# Nanobody design review: a Terrabacteria phosphoesterase

The target is a phosphoesterase from the Terrabacteria group.

Target sequence: MTARIAVLSDVHGNALALEAVRKAIRKEKPDAILVAGDHALNGPDPVGAIAVLREMETEGAIIVQGNTDIAVADADYGAAFPWMAEGVPDPLRIAAEWAHNALDDEALSWLRRLPAERRLRIGETLVLVTHASPGSQTAGFDKDLDAGTTLERMSRTDARIICCGHTHLPEVRDFGWKQIVNDGSAGYVFDGDPTASWALVTLDDETVTAEIRRAEFDVLAVANAVSARSLPGDVYRAATIRTGKLVR

Starting nanobody, numbered sequentially along the chain: QVQLVESGGGLVQPGGSLRLSCAASGFSISDNNMGWYRQAPGKQRELVARFYNNGKTYYADSVKGRFTISGDNAKNTVYLQMNSLKPEDTAVYYCNALTAPTPTRTYLVLYWGQGTQVTVSS

Co-folded model of the target and the binder:
């Protein structure tokens, strides 16, 4: 039995990128769509991004919460950014407040109510969608993560396939008995390619394959919209969007 | 208990018509997206049509204008009306649904029916 799963995440308020990914996903005619969190922070159109995601949810997309969704919805920066022990920098806090103030109560409630993770069974294959790693919205599968920690995080779920984001760096890791499919980021990617990143997982009986996919969008329009906000840090956010490279 | 039961398959000549039914039990089709797929011998299963719970539909290019998917919430049944059938439409046709977690099952499940054979031959 063959099944196709589309995975995206880290839209980060980039509604134009999300629309491009959605269009590309429709062409693949997936059996399921998984959205791995971080929907609103950073980008210029959190309202538009959430509207599209909510429409996708009514069409059956399985959508989970990311760590920055907590920051936007509840201002809980300790939960969202536990590695920032001395508090969050002003540019990050101001961007989170900006996104919060742009969203109405229904959108904020929607972000707040999203599950931390979901599991989907397709035939005998169990698939997890989570933002960072099983049981965590913040502890991701970083490129340089040591093998012992990687295996420990993988072991926290009975799922054969872990679909996630958080790092903004697309990567497929196949351990044979389990796979990690990190879709990268639809709206705020860091791998040096400014196009939107998403993943397609194909299940063919016992065989699992995964492929990173790209979708083109009007990168300059998004970067210019970020610059027009004139928030602290928007110059580097706009540069990151233009280049696909994290700029500080 | 979730079940999907397809019916309405059979042997038909080219240019003929068939109406497939997918009777669902254990969940409501009004809360879920329903799909029809087909698998010909030696080929991958392909999506034919999808009926979204918001009333929107999708059709594969190979069947547009010939096939129509519809739902009847009162009967909890999804239909595939297949017109102008071609030999290339010969396949086992499967219905599917993605269902929400229950109090006793903490994950979503993609369910498939057992399939119904459609044969288009002279």
């Amino acid at each position: 039995m063959t099944a196709r799963i589309a995975v995206l995440s880290d839209v980060h308020g980039n509604a134009l990128a999300l629309e491009a990914v959605r269009k590309a996903i429709r062409k693949e005619k997936p059996d399921a769509i998984l959205v791995a969190g971080d929907h609103a922070l950073n980008g210029p159109d959190p309202v538009g991004a959430i509207a599209v995601l909510r429409e996708m949810e009514t069409e059956g997309a399985i959508i989970v919460q990311g760590n920055t969704d907590i920051a936007v919805a509840d201002a809980d920066y300790g939960a969202a950014f536990p590695w920032m022990a001395e508090g969050v920098p002003d540019p990050l806090r101001i961007a989170a407040e900006w996104a919060h103030n742009a969203l109405d109560d229904e959108a904020l409630s929607w972000l707040r109510r999203l599950p931390a993770e979901r599991r989907l069974r397709i035939g005998e294959t169990l698939v997890l969608v989570t933002h960072a790693s099983p049981g965590s919205q913040t502890a991701g599968f970083d490129k340089d993560l040591d093998a012992g920690t990687t295996l420990e995080r993988m072991s926290r779920t009975d799922a054969r396939i872990i679909c996630c984001g958080h790092t903004h760096l697309p990567e497929v890791r196949d351990f044979g008995w389990k796979q990690i499919v990190n879709d990268g980021s639809a709206g705020y990617v860091f791998d040096g390619d400014p196009t939107a990143s998403w993943a397609l997982v194909t299940l063919d009986d016992e065989t699992v394959t995964a492929e990173i996919r790209r979708a083109e969008f009007d990168v300059l329009a998004v970067a210019n919209a970020v610059s027009a906000r004139s928030l602290p840090g928007d110059v580097y956010r706009a540069a990151t969007i233009r280049t696909g490279k994290l700029v500080r | 208990q979730v079940q999907l039961v397809e019916s309405g398959g059979g042997l038909v000549q080219p240019g003929g018509s068939l109406r497939l039914s997918c009777a669902a039990s254990g969940f409501s089709i009004s809360d879920n997206n329903m799909g029809w797929y087909r698998q010909a011998p030696g080929k991958q299963r392909e999506l034919v049509a999808r009926f979204y719970n918001n009333g929107k539909t999708y059709y594969a290019d190979s069947v547009k204008g010939r096939f129509t998917i519809s739902g009847d919430n009162a009967k909890n049944t999804v239909y595939l009306q297949m017109n102008s059938l071609k030999p290339e439409d010969t396949a086992v046709y499967y219905c599917n649904a993605l269902t929400a977690p229950t109090p006793t099952r903490t994950y979503l499940v993609l369910y498939w029916g057992q399939g119904t054979q459609v044969t288009v031959s002279s």

All structures and binding effects described here are computed predictions, not measurements.

## CDR1 and the target's Thr58 to Gly60 segment

The N33V variant, in CDR1, is predicted to bind about as well as the starting nanobody, which remains the parent sequence. Binder Asn33 only grazes target Thr58, Glu59 and Gly60, and valine makes no lasting contact, so little seems to be at stake.

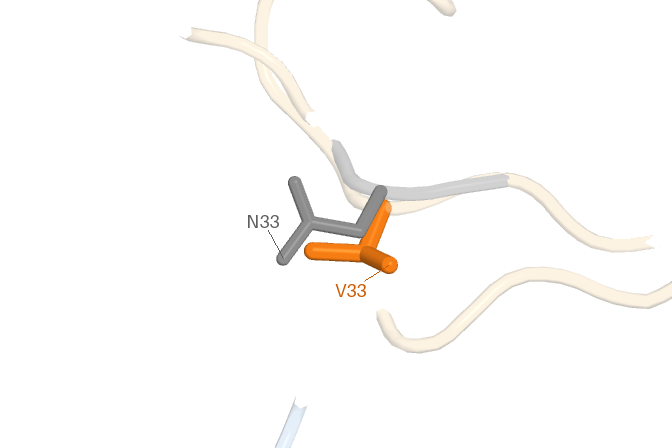
N33V with the old binder overlaid on the new pose, the old side chain gray and the new orange; target residues, blue in other close-ups, are too distant to appear. Only one of the repeated predictions is pictured each time, with dashes for its possible hydrogen bonds; some don't hold up in repeat predictions, and the text doesn't count them.

## CDR3, CDR2 and the target strand at Arg118 to Ile122

Pairing K56T in CDR2 with L108V in CDR3 leaves predicted binding essentially unchanged, and neither is kept. Neither side chain at binder position 56 engages the target steadily. Val108 retains leucine's backbone hydrogen bonds to target Arg119 and Arg121 and its contact with Ile62, while trading Arg118 for Leu120. Main-chain pairing needs no particular side chain, which may explain the tolerance.

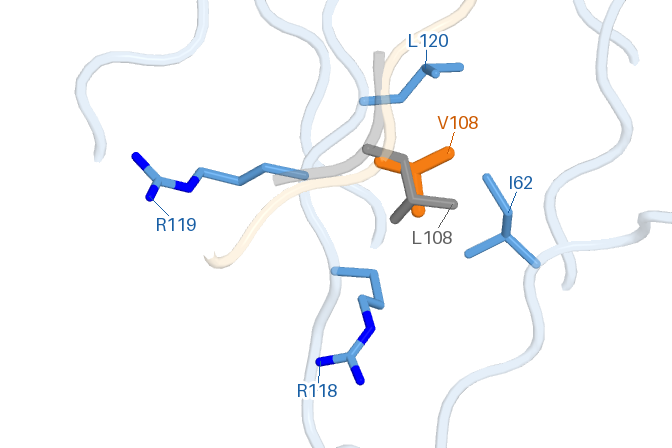
L108V beside target Ile62, Arg118, Arg119 and Leu120.

With L98G in CDR3, the nanobody is predicted to bind far worse, so leucine stays. Leu98 only brushes target Gly60, Ile62 and Leu120, yet the variant cannot be placed reliably on the target. The leucine may support the shape of CDR3, which a flexible glycine would loosen.

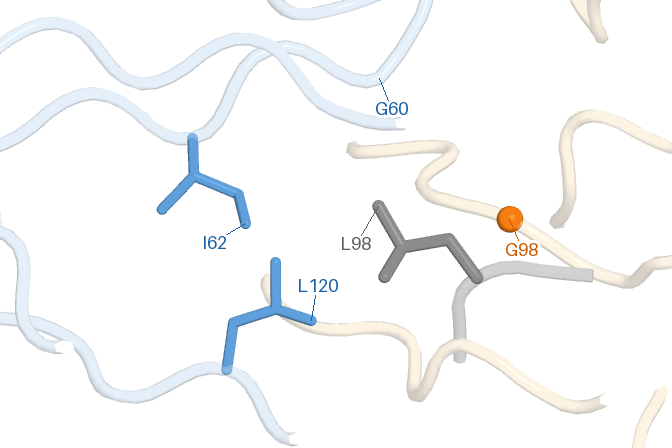
L98G overlaid on the parent pose, with target Gly60, Ile62 and Leu120.

R50M, in CDR2, is also predicted to bind far worse and is dropped. Binder Arg50 has no persistent target partner, but with methionine the binding mode becomes uncertain. The contacts do not explain this loss.

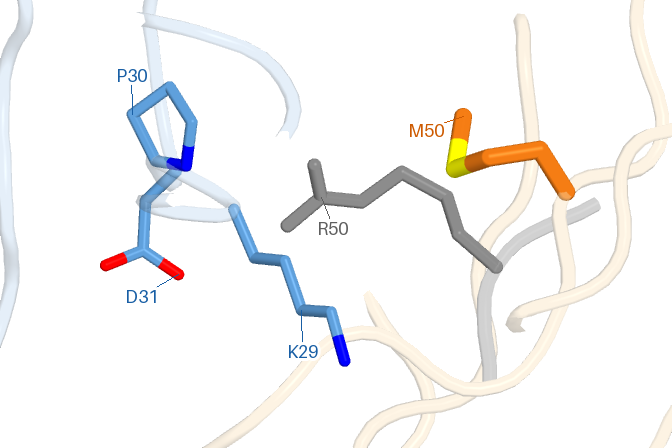
R50M near target Lys29, Pro30 and Asp31.

The CDR3 replacement V109Y is predicted to bind better and joins the parent sequence. Like valine, tyrosine lies against target Arg121, but its ring plausibly offers a broader surface for the arginine's flat, charged end. The loop's other contacts shift too: binder Pro101 gains packing against target Gly60 and Ile62 and a backbone hydrogen bond to Arg118. Meanwhile binder Thr106, Tyr107 and Leu110 lose their contacts with target Arg119, Arg121 and Asp31, respectively.

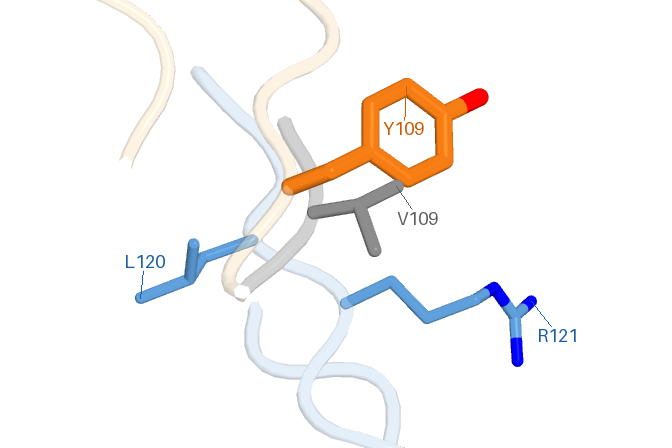
V109Y beside target Leu120 and Arg121.

On this parent sequence, L108F makes no appreciable difference to predicted binding and is not adopted. Phenylalanine preserves the backbone pairing and extends the packing from target Ile62 to Arg118 and Leu120. Binder Tyr107 and Leu110 recover their lost contacts, but Pro101 gives up its new ones, so gains and losses may cancel.

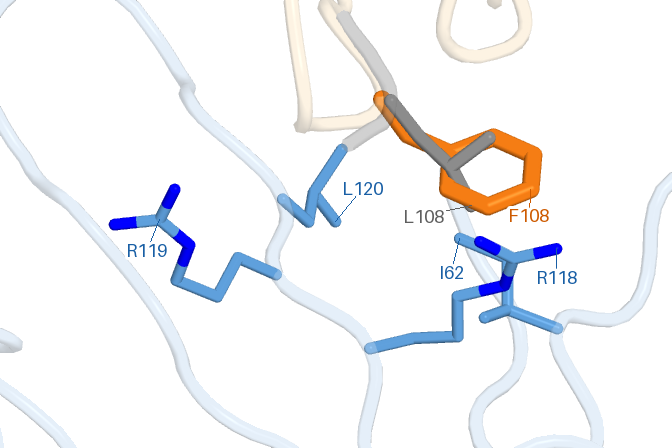
L108F among target Ile62, Arg118, Arg119 and Leu120.

A variant carrying T102S and L110Q, both in CDR3, is predicted to bind far worse and is set aside. In the parent, binder Thr102 makes a backbone hydrogen bond to target Arg118, while binder Leu110 pairs with the backbone of target Arg121 and rests against Ile122. The variant has no dependable modelled position. Polar glutamine may suit that isoleucine poorly, though the two replacements cannot be judged separately.

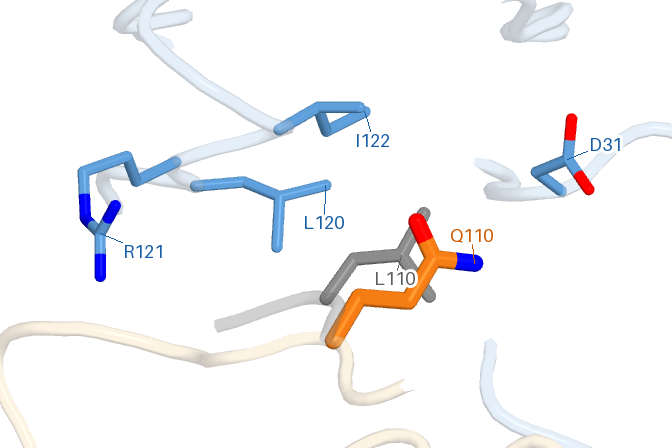
L110Q with target Asp31, Leu120, Arg121 and Ile122.

Y107K, in CDR3, is predicted to bind far worse than the parent sequence, which stands. Tyrosine rests against target Arg119, whereas lysine hardly reaches it. Binder Pro101 also loses target Gly60 and Arg118, and binder Thr106 loses target Pro115. Repulsion between lysine and this arginine-rich strand is a likely cause.

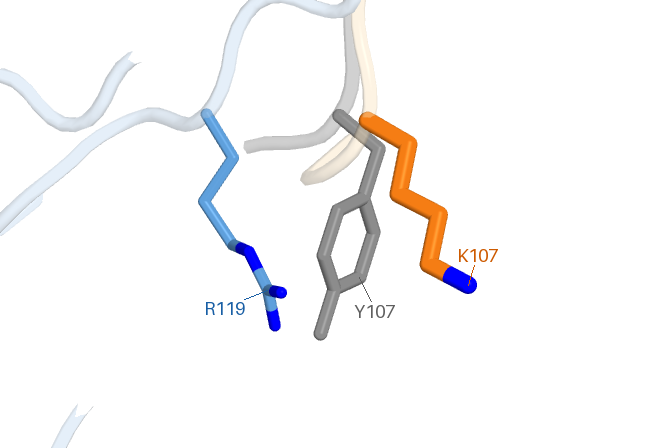
Y107K beside target Arg119.

Together, the CDR3 replacements T102N and P103I give a variant predicted to bind far worse, and both are discarded. Binder Thr102 has its backbone bond to target Arg118, and binder Pro103 sits against target Arg113; after the change, no trustworthy complex emerges. Losing proline's rigidity could unsettle the loop, but the asparagine may also contribute.

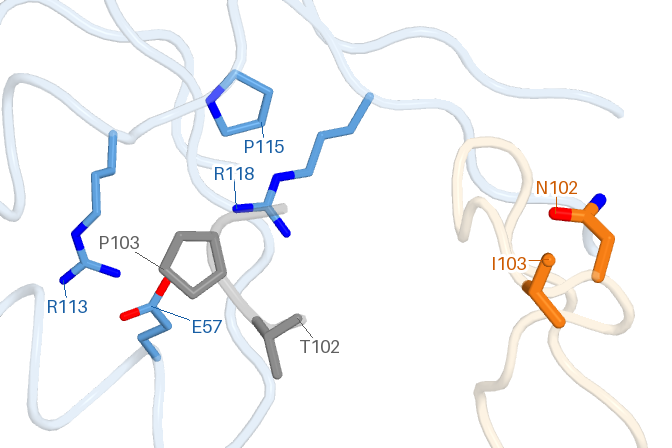
T102N and P103I overlaid on the parent pose, with target Glu57, Arg113, Pro115 and Arg118.

For L108Y, predicted binding is level with the parent sequence, so leucine remains. Like phenylalanine, tyrosine keeps the existing contacts and adds target Arg118 and Leu120, while binder Pro101 loses its hold. Binder Asn33 and Asn54 gain hydrogen bonds to target Glu59 and Thr58, and binder Lys56 forms a salt bridge with target Glu55, all without a net benefit.

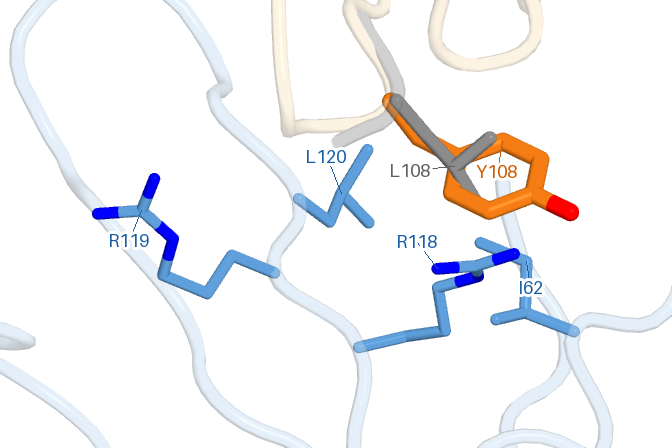
L108Y among target Ile62, Arg118, Arg119 and Leu120.

The L98Y variant is predicted to bind far worse and is not retained. Binder Leu98 sits at the fringe of target Asp31, Gly60 and Leu120, and tyrosine leaves the docking unresolved. Since glycine is also costly, this position may need a hydrophobic side chain of about leucine's size.

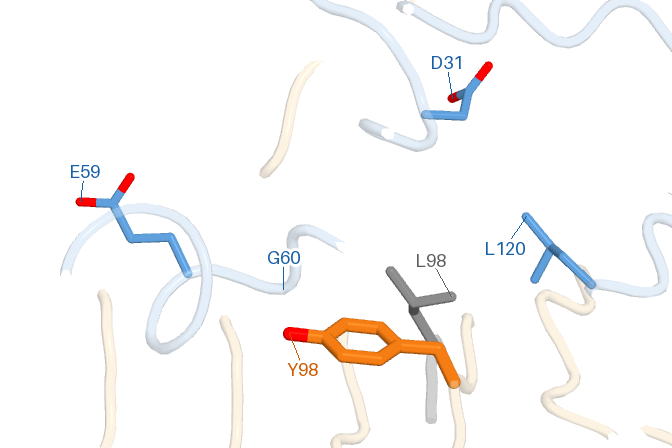
L98Y near target Asp31, Glu59, Gly60 and Leu120.

Combining L98V with Y107R likewise yields a nanobody predicted to bind far worse, leaving the parent sequence in place. Of leucine's faint contacts, Val98 keeps only target Asp31, and Arg107 loses tyrosine's packing against target Arg119. Binder Pro101 and Thr106 shed contacts as well, although Leu110 regains target Asp31. Charge repulsion would agree with Y107K, but position 98 is sensitive too, so either replacement could be responsible.

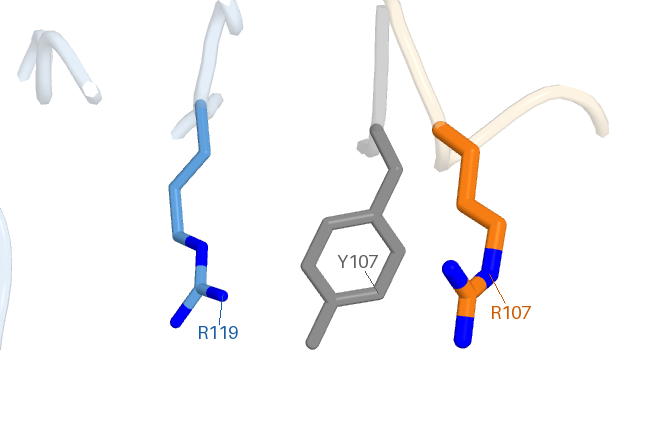
Y107R beside target Arg119.

P101K with L108F is predicted to bind much like the parent sequence and is not carried forward. Lys101 gives up proline's contacts with target Gly60, Ile62 and Arg118, and binder Thr102 loses its backbone bond. Phe108 holds the strand pairing and target Ile62 and adds Leu120, while binder Asn33, Lys56 and Leu110 pick up target Glu59, Glu55 and Asp31. Pro101 therefore appears dispensable, at least alongside Phe108.

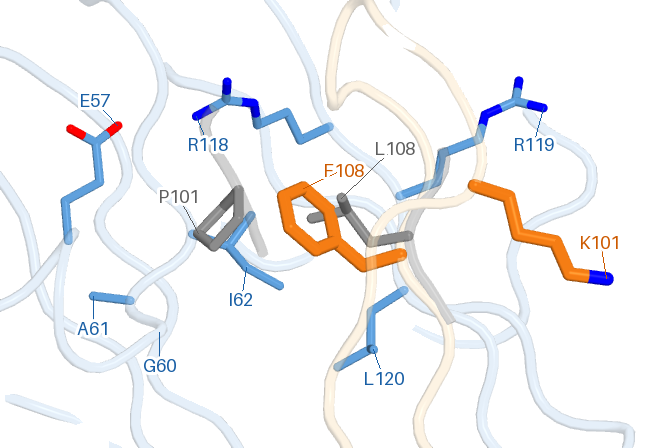
P101K and L108F with target Glu57, Gly60 to Ile62, and Arg118 to Leu120.

## The target helix at Thr58 and Glu59, and the strand arginines

When N54W in CDR2 accompanies P103G in CDR3, the variant is predicted to bind far worse and is rejected. Binder Asn54 lightly touches target Thr58 and binder Pro103 meets target Arg113, but the variant's placement is unreliable. Either added bulk near the helix or a looser CDR3 could account for this.

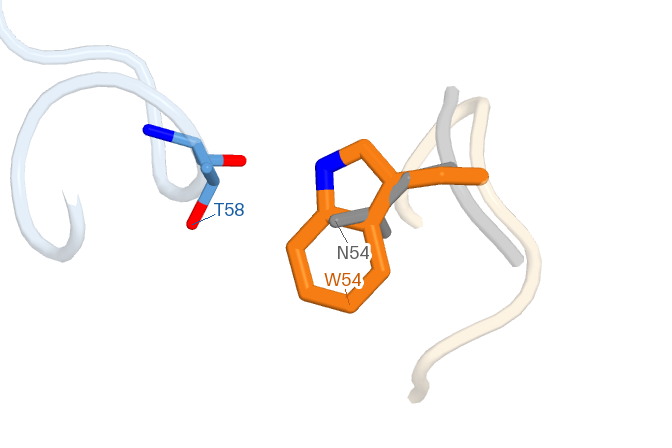
N54W overlaid on the parent pose, with target Thr58.

The CDR3 pair R105V and Y109N is predicted to bind far worse, so neither is taken up. Binder Arg105 makes a backbone hydrogen bond to target Arg118, and binder Tyr109 covers target Arg121. No convincing complex is modelled for the variant. Small, polar asparagine may pack less well than valine or tyrosine, although its effect is not isolated.

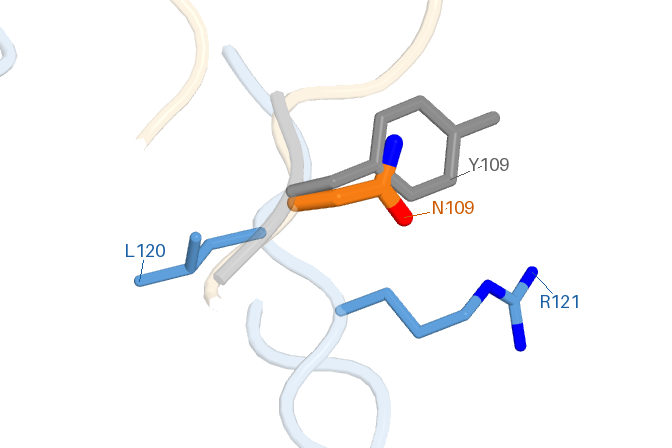
Y109N beside target Leu120 and Arg121.

With Y52R in CDR2, the nanobody is predicted to bind far worse, and tyrosine is kept. Binder Tyr52 leans on target Glu59. Arginine might seem a natural partner for that acid, yet it leaves the binding mode in doubt, suggesting that the ring's fit matters more here than an opposite charge.

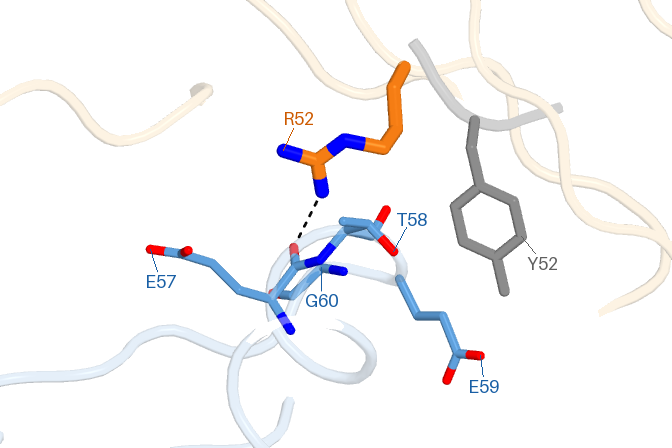
Y52R near target Glu57, Thr58, Glu59 and Gly60.

Y107D with L108W, in CDR3, is predicted to bind far better and becomes the parent sequence. Asp107 still lies against target Arg119 and now forms salt bridges with it and Arg121. Trp108 preserves the backbone pairing and spreads from target Ile62 onto Arg118 and Leu120. Elsewhere, binder Asn33 and Asn54 gain hydrogen bonds to the target's Glu59 backbone and Thr58, and framework Leu47 meets target Lys29. Binder Arg45 loses its bond to the target's Thr2 backbone, and binder Pro101 leaves target Gly60 and Ile62.

Charge complementarity is an attractive explanation, since lysine at 107 is costly and other aromatics at 108 are neutral. Neither replacement is tested alone, however, so the credit belongs to the pair.

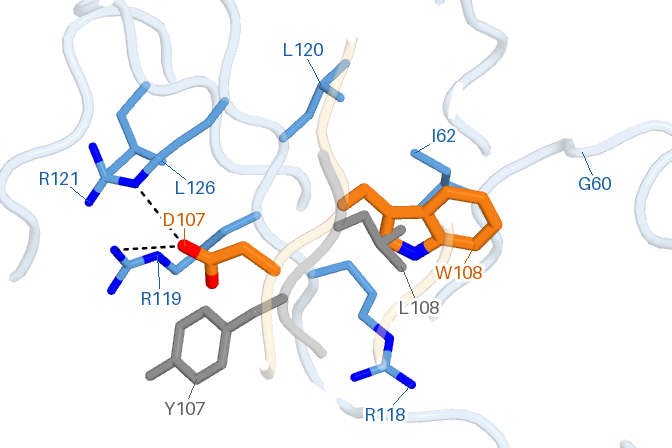
Y107D and L108W with target Gly60, Ile62, Arg118 to Arg121, and Leu126.

## The whole interface

The best design carries Y107D, L108W and V109Y. It is predicted to bind far better than the starting nanobody, with a confidently modelled interface.

Final sequence: QVQLVESGGGLVQPGGSLRLSCAASGFSISDNNMGWYRQAPGKQRELVARFYNNGKTYYADSVKGRFTISGDNAKNTVYLQMNSLKPEDTAVYYCNALTAPTPTRTDWYLYWGQGTQVTVSS

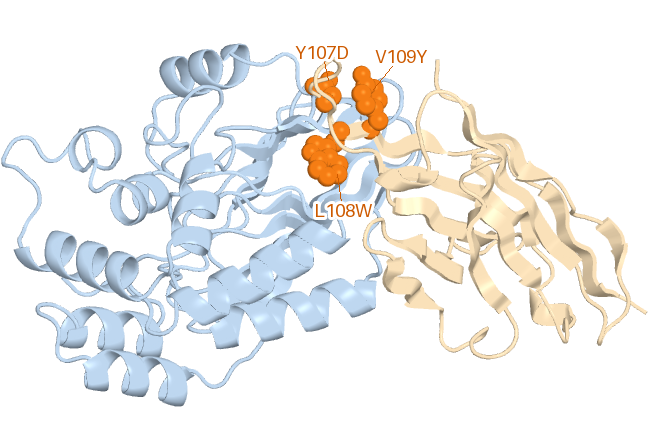
The final complex, with the target pale blue, the binder pale orange, and Y107D, L108W and V109Y as orange spheres.

The predictions favor a CDR3 that runs along the target's strand, with binder positions 108 and 110 bonded backbone to backbone with target Arg119 and Arg121. The preferred side chains are aspartate at 107, facing those arginines, together with tryptophan at 108 over target Ile62 and Leu120. Tyrosine at 109 lies against target Arg121, and leucine at 110 against target Ile122. Position 108 tolerates several hydrophobic or aromatic side chains.

Around this core, binder Asn33, Tyr52 and Asn54 meet target Thr58 and Glu59. Binder Tyr37, Leu47, Arg50 and Tyr58 engage the target's Lys29 to Asp31 loop, and binder Trp112 meets its N-terminus.

The predictions favor retaining the binder's Leu98, Arg50 and Tyr52 and avoiding positive charge at 107. On weaker evidence from paired replacements, they also discourage removing Pro103 or placing a polar amide at 109 or 110.